# Design review: a minibinder against a Pseudomonadota beta-lactamase

The target is a beta-lactamase from Pseudomonadota, and the sequence used here may be a single domain of it.

Target sequence: MMLGVMYAKGQGVKQDDFEAVNWYRKAAEQGDADAQAILGFLYLLGERGVQVNKSLAKEWFGKACDNGNQKGCEYYGKLNRGER

Starting binder, 93 residues: SITFMEYVQERLPEIIQDKKNEMKQLIKLFKEAKKAGKKEDAKEILEFLKSKRERVQIVLDLVKEHPDKFPEKDRKLLEELDKELEKFIKENQ

Computed backbone of the complex, before any changes:
Amino acid sequence: MMLGVMYAKGQGVKQDDFEAVNWYRKAAEQGDADAQAILGFLYLLGERGVQVNKSLAKEWFGKACDNGNQKGCEYYGKLNRGER
Amino acid sequence: SITFMEYVQERLPEIIQDKKNEMKQLIKLFKEAKKAGKKEDAKEILEFLKSKRERVQIVLDLVKEHPDKFPEKDRKLLEELDKELEKFIKENQ
């Protein structure tokens, strides 16, 4: 989590979208609920060069919800209801 | 450690600019397709614009839920973008 935060904020290193997404993915795979919600948000909006993928966004928001992130629960519900 | 809300707060200016640029590009492509008589291409571009509007609305809703965390300027820019997309889509359906 911390190294991905440093890359995302550009603190002492050049900001690199690929590197930041990769660090969020690693933290999310380790169960970090905020990283899981961030990753879901990236797939939902198509941000930082990430291709829009609502199914992956929903999966990551669901994991974030299971791990205690309230925005994860909220977005999981929204995507579940709007599954067209 | 960064929270989801901190991430959005840090990224919002870039998110807004990216959505504005996407809108301008898609509107240009739509007008070019219509001028060229490519009706099916124009229809597909309009569907992309509808999808992009949905994403703008997601961010706008989040910003509206937390007025103490986001500058009013950013909320107003998102509202303007949403209204511009709504008008264009409605006029060209």
């Amino acid at each position: 989590m911390m190294l991905g935060v440093m890359y995302a904020k550009g603190q002492g290193v050049k900001q690199d979208d690929f590197e930041a997404v990769n660090w969020y993915r690693k933290a999310a795979e380790q169960g970090d609920a905020d990283a899981q919600a961030i990753l879901g948000f990236l797939y939902l909006l198509g941000e930082r060069g990430v291709q829009v993928n609502k199914s992956l966004a929903k999966e990551w928001f669901g994991k974030a919800c299971d791990n205690g992130n309230q925005k994860g629960c909220e977005y999981y519900g929204k995507l579940n209801r709007g599954e067209r | 450690s960064i929270t989801f809300m901190e991430y959005v707060q840090e990224r919002l200016p870039e998110i807004i600019q990216d959505k504005k640029n996407e809108m301008k590009q898609l509107i240009k492509l739509f007008k070019e397709a219509k001028k060229a008589g490519k009706k099916e291409d124009a229809k597909e571009i309009l569907e992309f614009l509808k999808s992009k509007r949905e994403r703008v609305q997601i961010v706008l809703d989040l910003v509206k839920e937390h007025p103490d965390k986001f500058p009013e300027k950013d909320r107003k820019l998102l509202e303007e973008l949403d209204k511009e997309l709504e008008k264009f889509i409605k006029e060209n359906q």

The site is mostly helical. Target residues Tyr24, Ala37, Ile38, Phe41, Leu44, Leu45 and Tyr75 form a largely hydrophobic surface, accompanied by the charged Asp34, Glu47, Arg48, Lys54, Lys71 and Lys78. The binder meets it mainly through its first two helices.

All structures and effects on binding described here are computational predictions, not measurements. Each candidate is compared with the baseline, the best design up to that point, and mutations always refer to the binder.

## 1. Ile2→Val/Phe4→Tyr/Tyr7→Arg

Ile2, in the N-terminal loop, grazes the target. On helix 1, Phe4 rests against target Ala37, Ile38, Phe41 and Lys71, and Tyr7 against target Tyr24, Ile38, Phe41 and Leu42. Modelled in complex with the target, this candidate is seemingly a far weaker binder.

It has no reliable placement. Added polarity on a hydrophobic surface is a plausible cause, but the mutations cannot be judged separately.

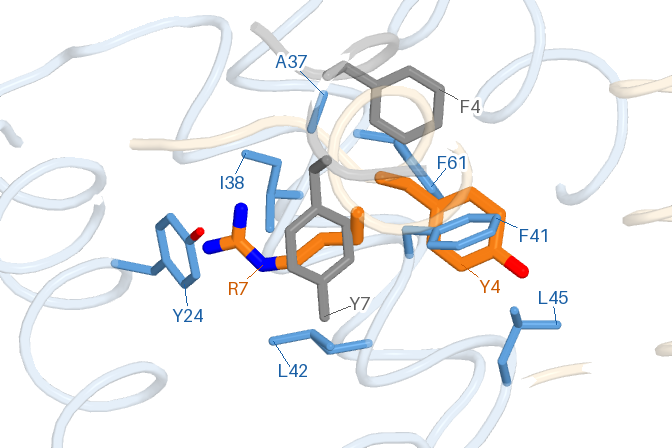
Phe4→Tyr/Tyr7→Arg laid onto the baseline pose, with old side chains gray, new ones orange, and target residues including Tyr24, Ile38 and Phe41 blue. Dashes in these pictures mark polar contacts in a single prediction; the text goes by what most predictions agree on, which may be fewer bonds.

## 2. Tyr7→Ser

Besides its hydrophobic packing, binder Tyr7 hydrogen-bonds to target Glu47 and Arg48. With serine in its place, predicted binding is far weaker than for the baseline.

The bound arrangement becomes uncertain. Serine keeps a hydroxyl, but is probably too short to cover the surface beneath the ring.

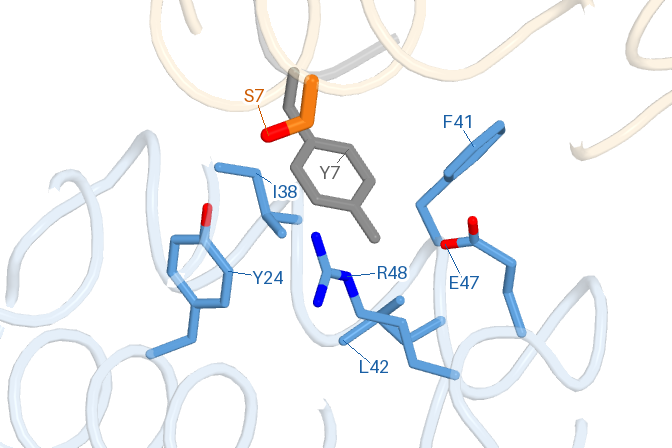
Tyr7→Ser overlaid on the baseline pose, near target Tyr24, Ile38, Phe41 and Arg48.

## 3. Glu54→Val

Binder Glu54, on helix 2, forms a salt bridge with target Lys54. Computed engagement of the target falls sharply with valine here.

No dependable complex emerges. Losing the charge may matter, as may placing a hydrophobic, β-branched residue, a poorer helix former, at a polar helical position.

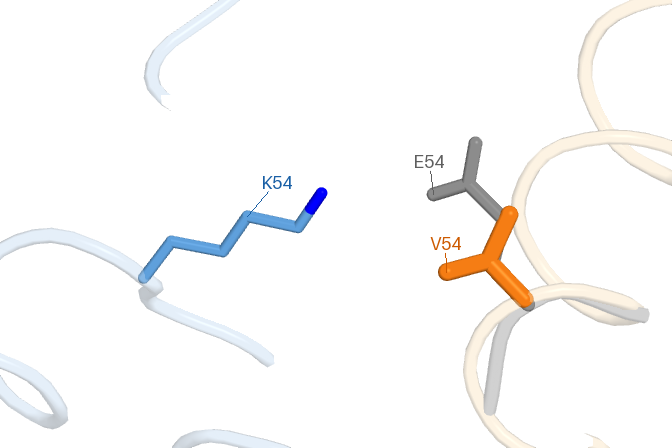
Glu54→Val overlaid on the baseline pose, beside target Lys54.

## 4. Ser1→Asp/Ile2→Glu/Ile15→Asn

Binder Ser1 has no lasting contact, Ile2 brushes target Tyr24, Asp34 and Ile38, and Ile15 on helix 1 leans on target Glu47. The candidate shows much poorer predicted binding.

Its position on the target is unresolved. The new acids might repel target Asp34, or asparagine might sacrifice useful packing.

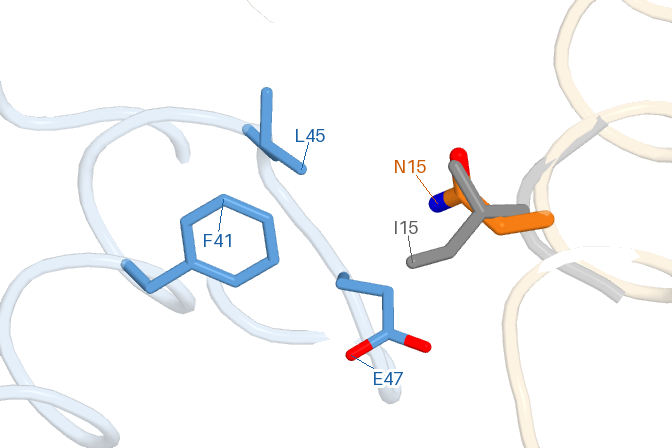
Ile15→Asn overlaid on the baseline pose, with target Phe41, Leu45 and Glu47.

## 5. Phe30→Tyr

Phe30 lies on helix 1 and makes no sustained contact with the target. In the modelled complex, the tyrosine variant is seemingly a stronger binder, and it becomes the baseline.

Tyr30 also stays off the interface. Elsewhere, binder Glu65 gains a salt bridge to target Lys78, and binder His66 packs against and hydrogen-bonds to target Lys71. The effect may be indirect, since local contacts do not explain it.

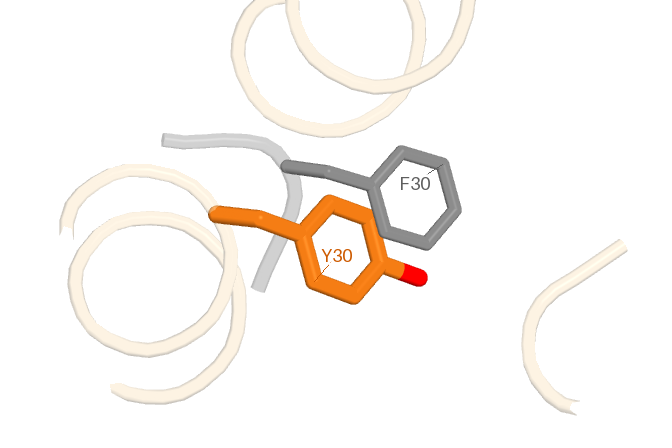
Phe30→Tyr, with no target residue near enough to draw.

## 6. Met5→Gln

Met5, early in helix 1, only skims target Lys71. With glutamine in place, binding is expected to be far weaker than for the baseline.

The binder cannot be placed with confidence. Methionine may supply useful nonpolar packing, but so light a contact hardly accounts for the loss.

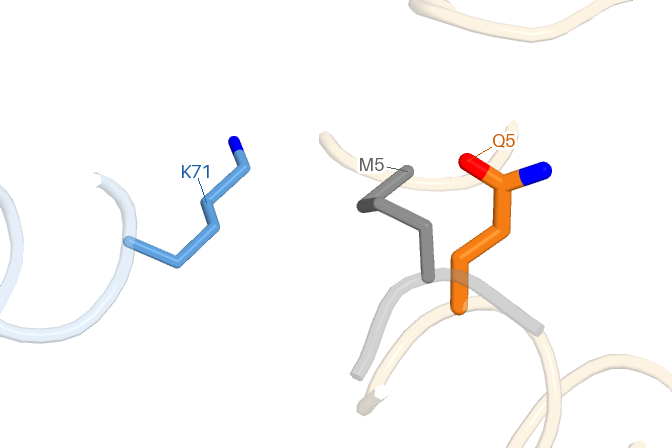
Met5→Gln beside target Lys71.

## 7. Ile2→Phe/Met5→Tyr/Ile58→Gln

Binder Ile2 and Met5 touch the target lightly, while Ile58 on helix 2 sits against target Leu44, Leu45 and Arg84. Predicted engagement wanes steeply in this candidate.

No trustworthy pose results. A polar amide facing the leucines is one suspect, and crowding by the new rings is another.

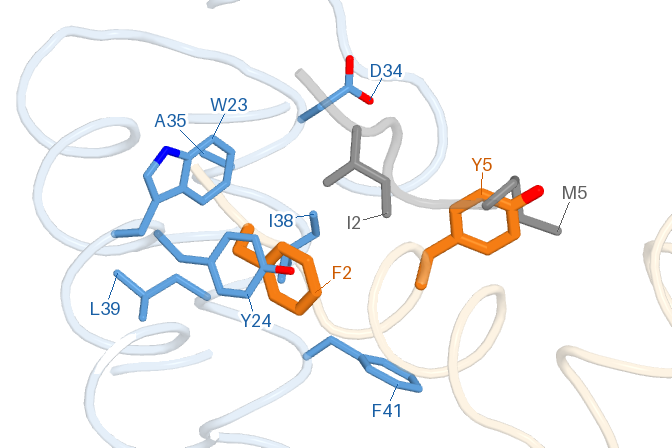
Ile2→Phe/Met5→Tyr overlaid on the baseline pose, with target Trp23, Tyr24, Asp34 and Ile38.

## 8. Glu54→Ile

In the current baseline, binder Glu54 makes only glancing contact with target Lys54 and Arg84. The isoleucine variant shows much poorer computed binding.

As with valine, the docking is uncertain. Because this baseline lacks a firm salt bridge here, the likelier shared cause is that hydrophobic, β-branched residues suit this helical position badly.

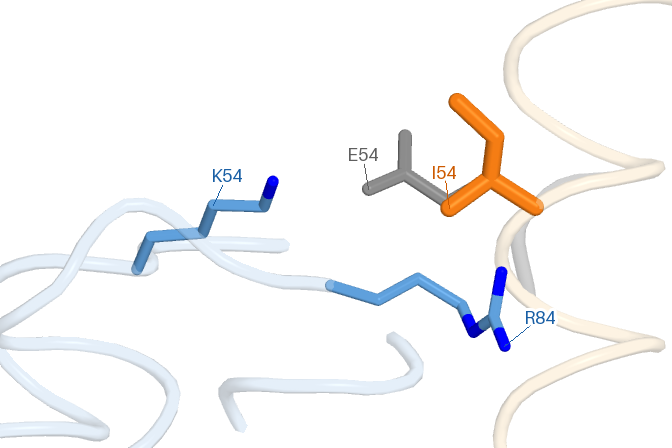
Glu54→Ile overlaid on the baseline pose, near target Lys54 and Arg84.

## 9. Phe4→Gln

Binder Phe4 sets its ring among target Ala37, Ile38, Phe41 and Lys71, while its backbone hydrogen-bonds to target Asp34. Modelled with the target, the glutamine variant appears to bind far more weakly.

It finds no convincing pose. A flexible, polar amide is probably a poor substitute for a ring in this nonpolar pocket.

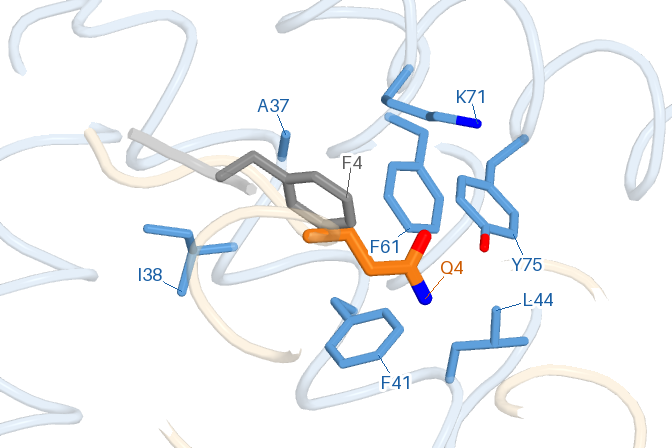
Phe4→Gln overlaid on the baseline pose, among target Ala37, Ile38, Phe41 and Lys71.

## 10. Thr3→Arg

Thr3, just before helix 1, lies against target Asp34. With arginine in place, predicted binding is far weaker than for the baseline.

Although the charges look complementary, no well-defined complex forms. A small hydroxyl residue here may cap the start of the helix, a job arginine does poorly.

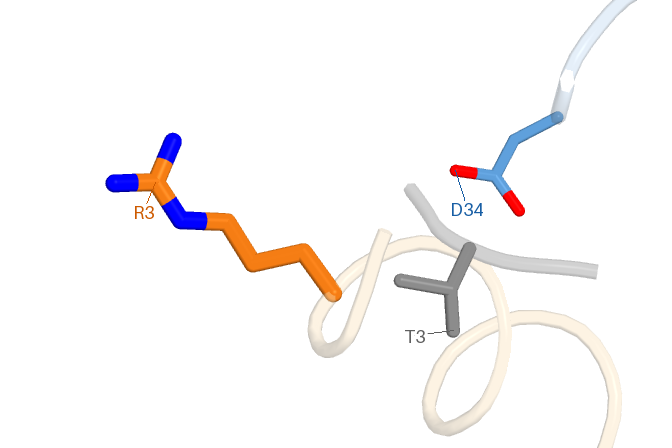
Thr3→Arg overlaid on the baseline pose, beside target Asp34.

## 11. Ile15→Gln/Lys19→Val/Leu62→Asp

On helix 1, Ile15 contacts target Glu47 and Lys19 grazes target Leu45. On helix 2, Leu62 nestles against target Phe41 and Lys71. Computed engagement drops heavily in this candidate.

Its new contacts cannot be read reliably. Burying an aspartate beside target Phe41 could be costly, although the other mutations may contribute.

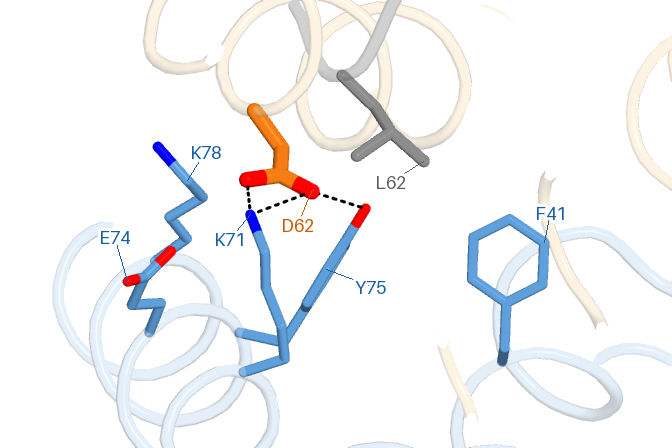
Leu62→Asp with target Phe41, Lys71, Glu74, Tyr75 and Lys78.

## 12. Arg11→Glu

Arg11, on helix 1, forms a salt bridge with target Glu47 but also presses against the like-charged target Arg48. The glutamate variant shows much better predicted binding and becomes the baseline, retaining Tyr30.

Binder Glu11 and Glu14 now both pair with target Arg48. Binder Phe4 gains packing against target Tyr75, and Met5 against target Lys71, while binder Tyr7 loses its contacts with target Leu42 and Glu47. Better charge matching and the shifted packing may both help in this background, though that need not make an acid essential here.

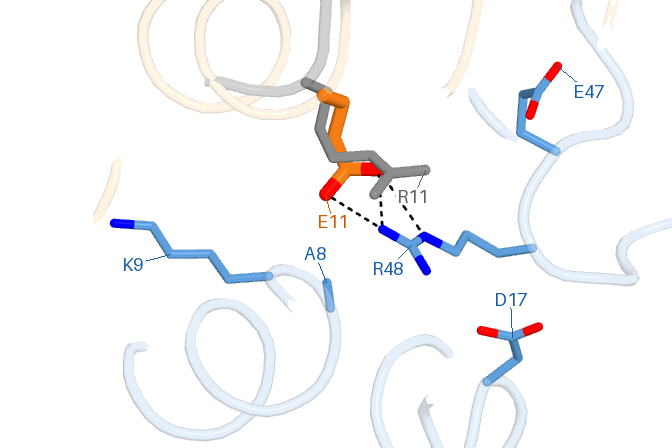
Arg11→Glu with target Lys9, Glu47 and Arg48.

## 13. Gln25→Glu/Phe48→Glu/Glu72→Asp

These binder residues sit on helices 1, 2 and 3 respectively, and none touches the target consistently. In the modelled complex, the candidate is seemingly a stronger binder, and all three mutations join the baseline.

The replacements also lack steady target contacts, so the interface offers no explanation. The binder's more negative charge could play a part, but no single mutation can be credited.

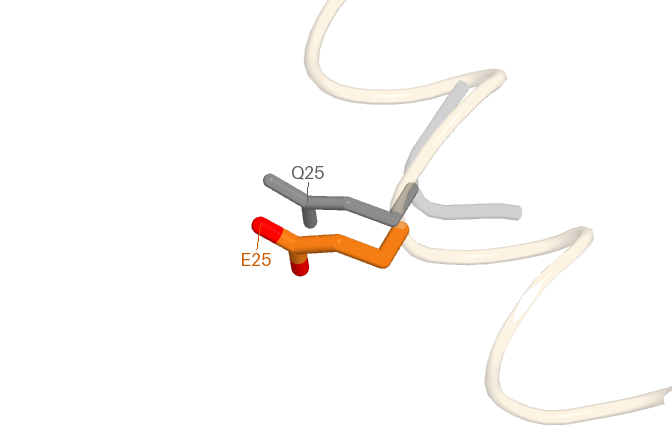
Gln25→Glu, with no target residue within drawing range.

## 14. Phe4→Ser/Glu10→Tyr/Glu65→Arg

Binder Phe4 fills its hydrophobic pocket, Glu10 pairs with target Lys9, and Glu65 bridges to target Lys71 and Lys78 while lying near target Glu74. With these mutations in place, binding is predicted to be far weaker than for the baseline.

The pose is no longer dependable. Removing the ring is a likely cause, given Phe4→Gln, and losing the acids that face the lysines may compound it.

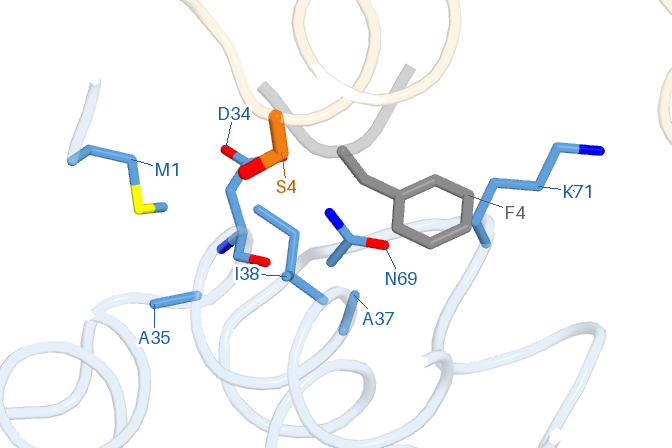
Phe4→Ser overlaid on the baseline pose, near target Asp34, Ala37, Ile38 and Lys71.

## 15. Thr3→Ser/Glu11→Arg/Lys19→Phe

Binder Thr3 brushes target Asp34 and Ile38, and Glu11 pairs with target Arg48. Binder Lys19 bridges to target Glu47 and hydrogen-bonds to the backbone of target Leu45. Computed engagement persists essentially unchanged, and the baseline stays.

Ser3 keeps the light contacts, while Phe19 makes no steady ones. Arg11 again pairs with target Glu47, and binder Ile2 and Arg55 gain packing against target Tyr24 and Val52 respectively. Reversing a large earlier gain costs surprisingly little, so the accompanying mutations or the changed background may compensate.

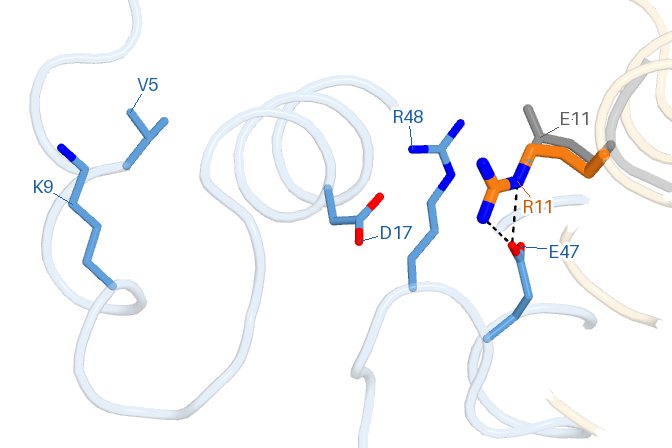
Glu11→Arg with target Lys9, Glu47 and Arg48.

## 16. Glu11→Ala/Leu12→Met/Arg55→Gly

Binder Glu11 pairs with target Arg48, and Leu12 has no regular target partner. Arg55, on helix 2, hydrogen-bonds to the backbone of target Leu44 and lies against target Leu45, near the like-charged target Lys54. The candidate shows roughly unchanged predicted binding and is not carried forward.

Ala11 and Gly55 retain only faint contacts, Met12 gains none, and binder Met5 loses its packing against target Lys71. The removed interactions seem dispensable in this combination, perhaps partly offset by reduced repulsion.

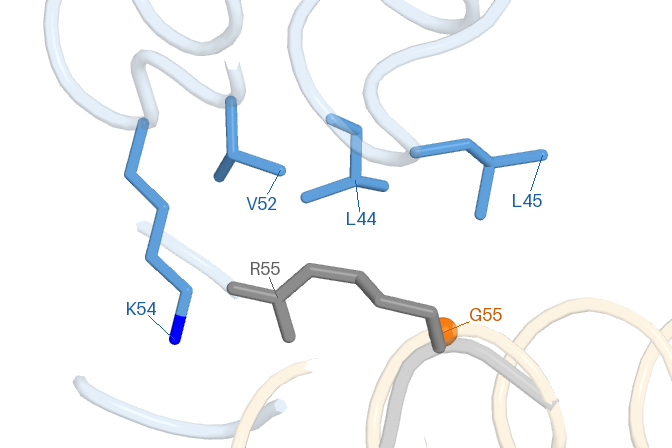
Arg55→Gly with target Leu44, Leu45, Val52 and Lys54.

## 17. Asp18→Thr/Lys19→Arg/Val59→Pro

Binder Asp18 sits near the like-charged target Glu47, with which binder Lys19 pairs. Val59, on helix 2, rests on target Leu45. Modelled in complex, this candidate is seemingly no different as a binder, so the baseline holds.

Arg19 keeps the salt bridge, Thr18 and Pro59 make marginal contacts, and the hydrogen bonds to the backbone of target Leu44 and Leu45 disappear. Relief of repulsion may balance these losses. Proline usually disrupts helices, so its apparent tolerance deserves caution.

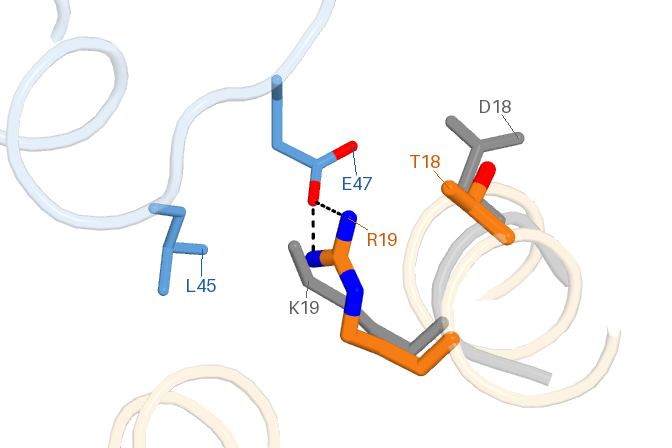
Asp18→Thr/Lys19→Arg with target Leu45 and Glu47.

## 18. Phe4→Trp

Binder Phe4 is surrounded by target Ala37, Ile38, Phe41, Lys71 and Tyr75. With tryptophan in place, expected binding is far weaker than for the baseline.

Trp4 keeps those partners and adds a hydrogen bond to the backbone of target Ala37. Binder Arg55 gains contact with target Val52, but binder Met5 and Leu62 lose their packing against target Lys71. The larger ring may disturb the fit of its neighbours.

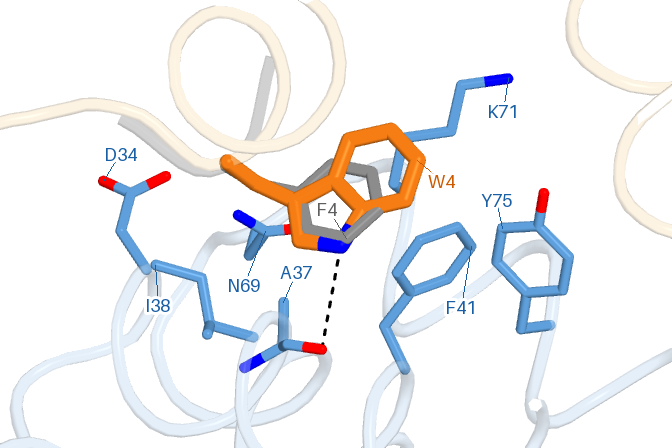
Phe4→Trp among target Ala37, Ile38, Phe41, Lys71 and Tyr75.

## 19. Glu11→Ala/Glu14→Gln/Lys19→Phe

Along helix 1, Glu11 and Glu14 pair with target Arg48, and Lys19 with target Glu47. Predicted engagement remains about the same, and the baseline is kept.

Ala11 just reaches target Arg48, while Gln14 and Phe19 make no lasting contact. Binder Tyr7 and Arg55 gain packing against target Leu42 and Val52 respectively. Either this compensates, or the exposed salt bridges contribute little.

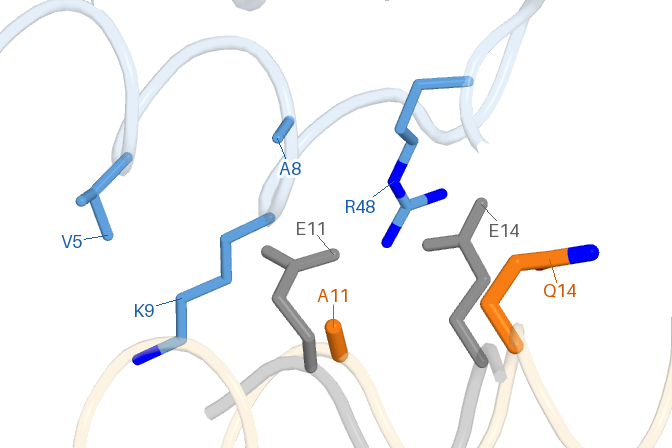
Glu11→Ala/Glu14→Gln with target Val5, Ala8, Lys9 and Arg48.

## The final design and what the target wants

The best design is candidate 13, which carries Arg11→Glu/Gln25→Glu/Phe30→Tyr/Phe48→Glu/Glu72→Asp. Its interface is confidently modelled, and its predicted binding is far better than that of the start.

Final sequence: SITFMEYVQEELPEIIQDKKNEMKELIKLYKEAKKAGKKEDAKEILEELKSKRERVQIVLDLVKEHPDKFPDKDRKLLEELDKELEKFIKENQ

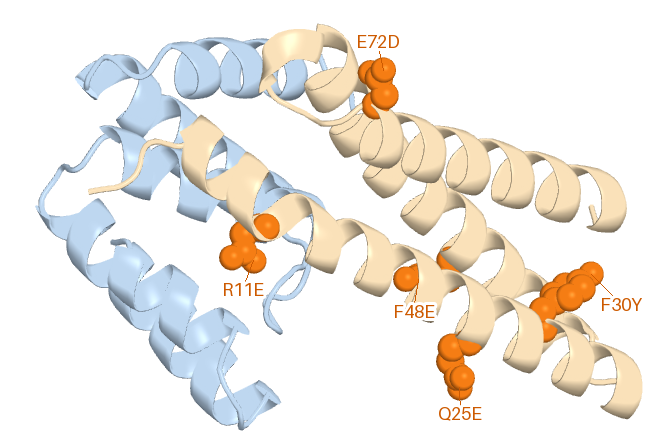
The whole final complex, with the target pale blue, the binder pale orange and side chains that differ from the start as orange spheres.

The predictions favor aromatic anchors on helix 1, with Phe4 and Tyr7 covering the surface around target Ile38 and Phe41. Fit appears to matter at position 4, where both glutamine and the larger tryptophan fare badly. Hydrophobic binder residues Ile15, Ile58 and Leu62 extend the interface across target Phe41, Leu44 and Leu45, although the evidence against polar replacements there comes only from combined mutations.

Among the charged contacts, the favored design sets Glu11 against target Arg48 and Glu65 against target Lys71 and Lys78. Arg11→Glu gives the largest predicted gain, yet binder positions 11, 14, 19 and 55 all tolerate change in combination, so none of their polar contacts looks indispensable. Tyr30 and the Glu25/Glu48/Asp72 set are also favored, for reasons the contacts leave unclear.

Light contact does not make a binder position safe to change. The predictions favor a small hydroxyl residue over arginine at position 3, methionine over glutamine at 5, and glutamate over valine or isoleucine at 54.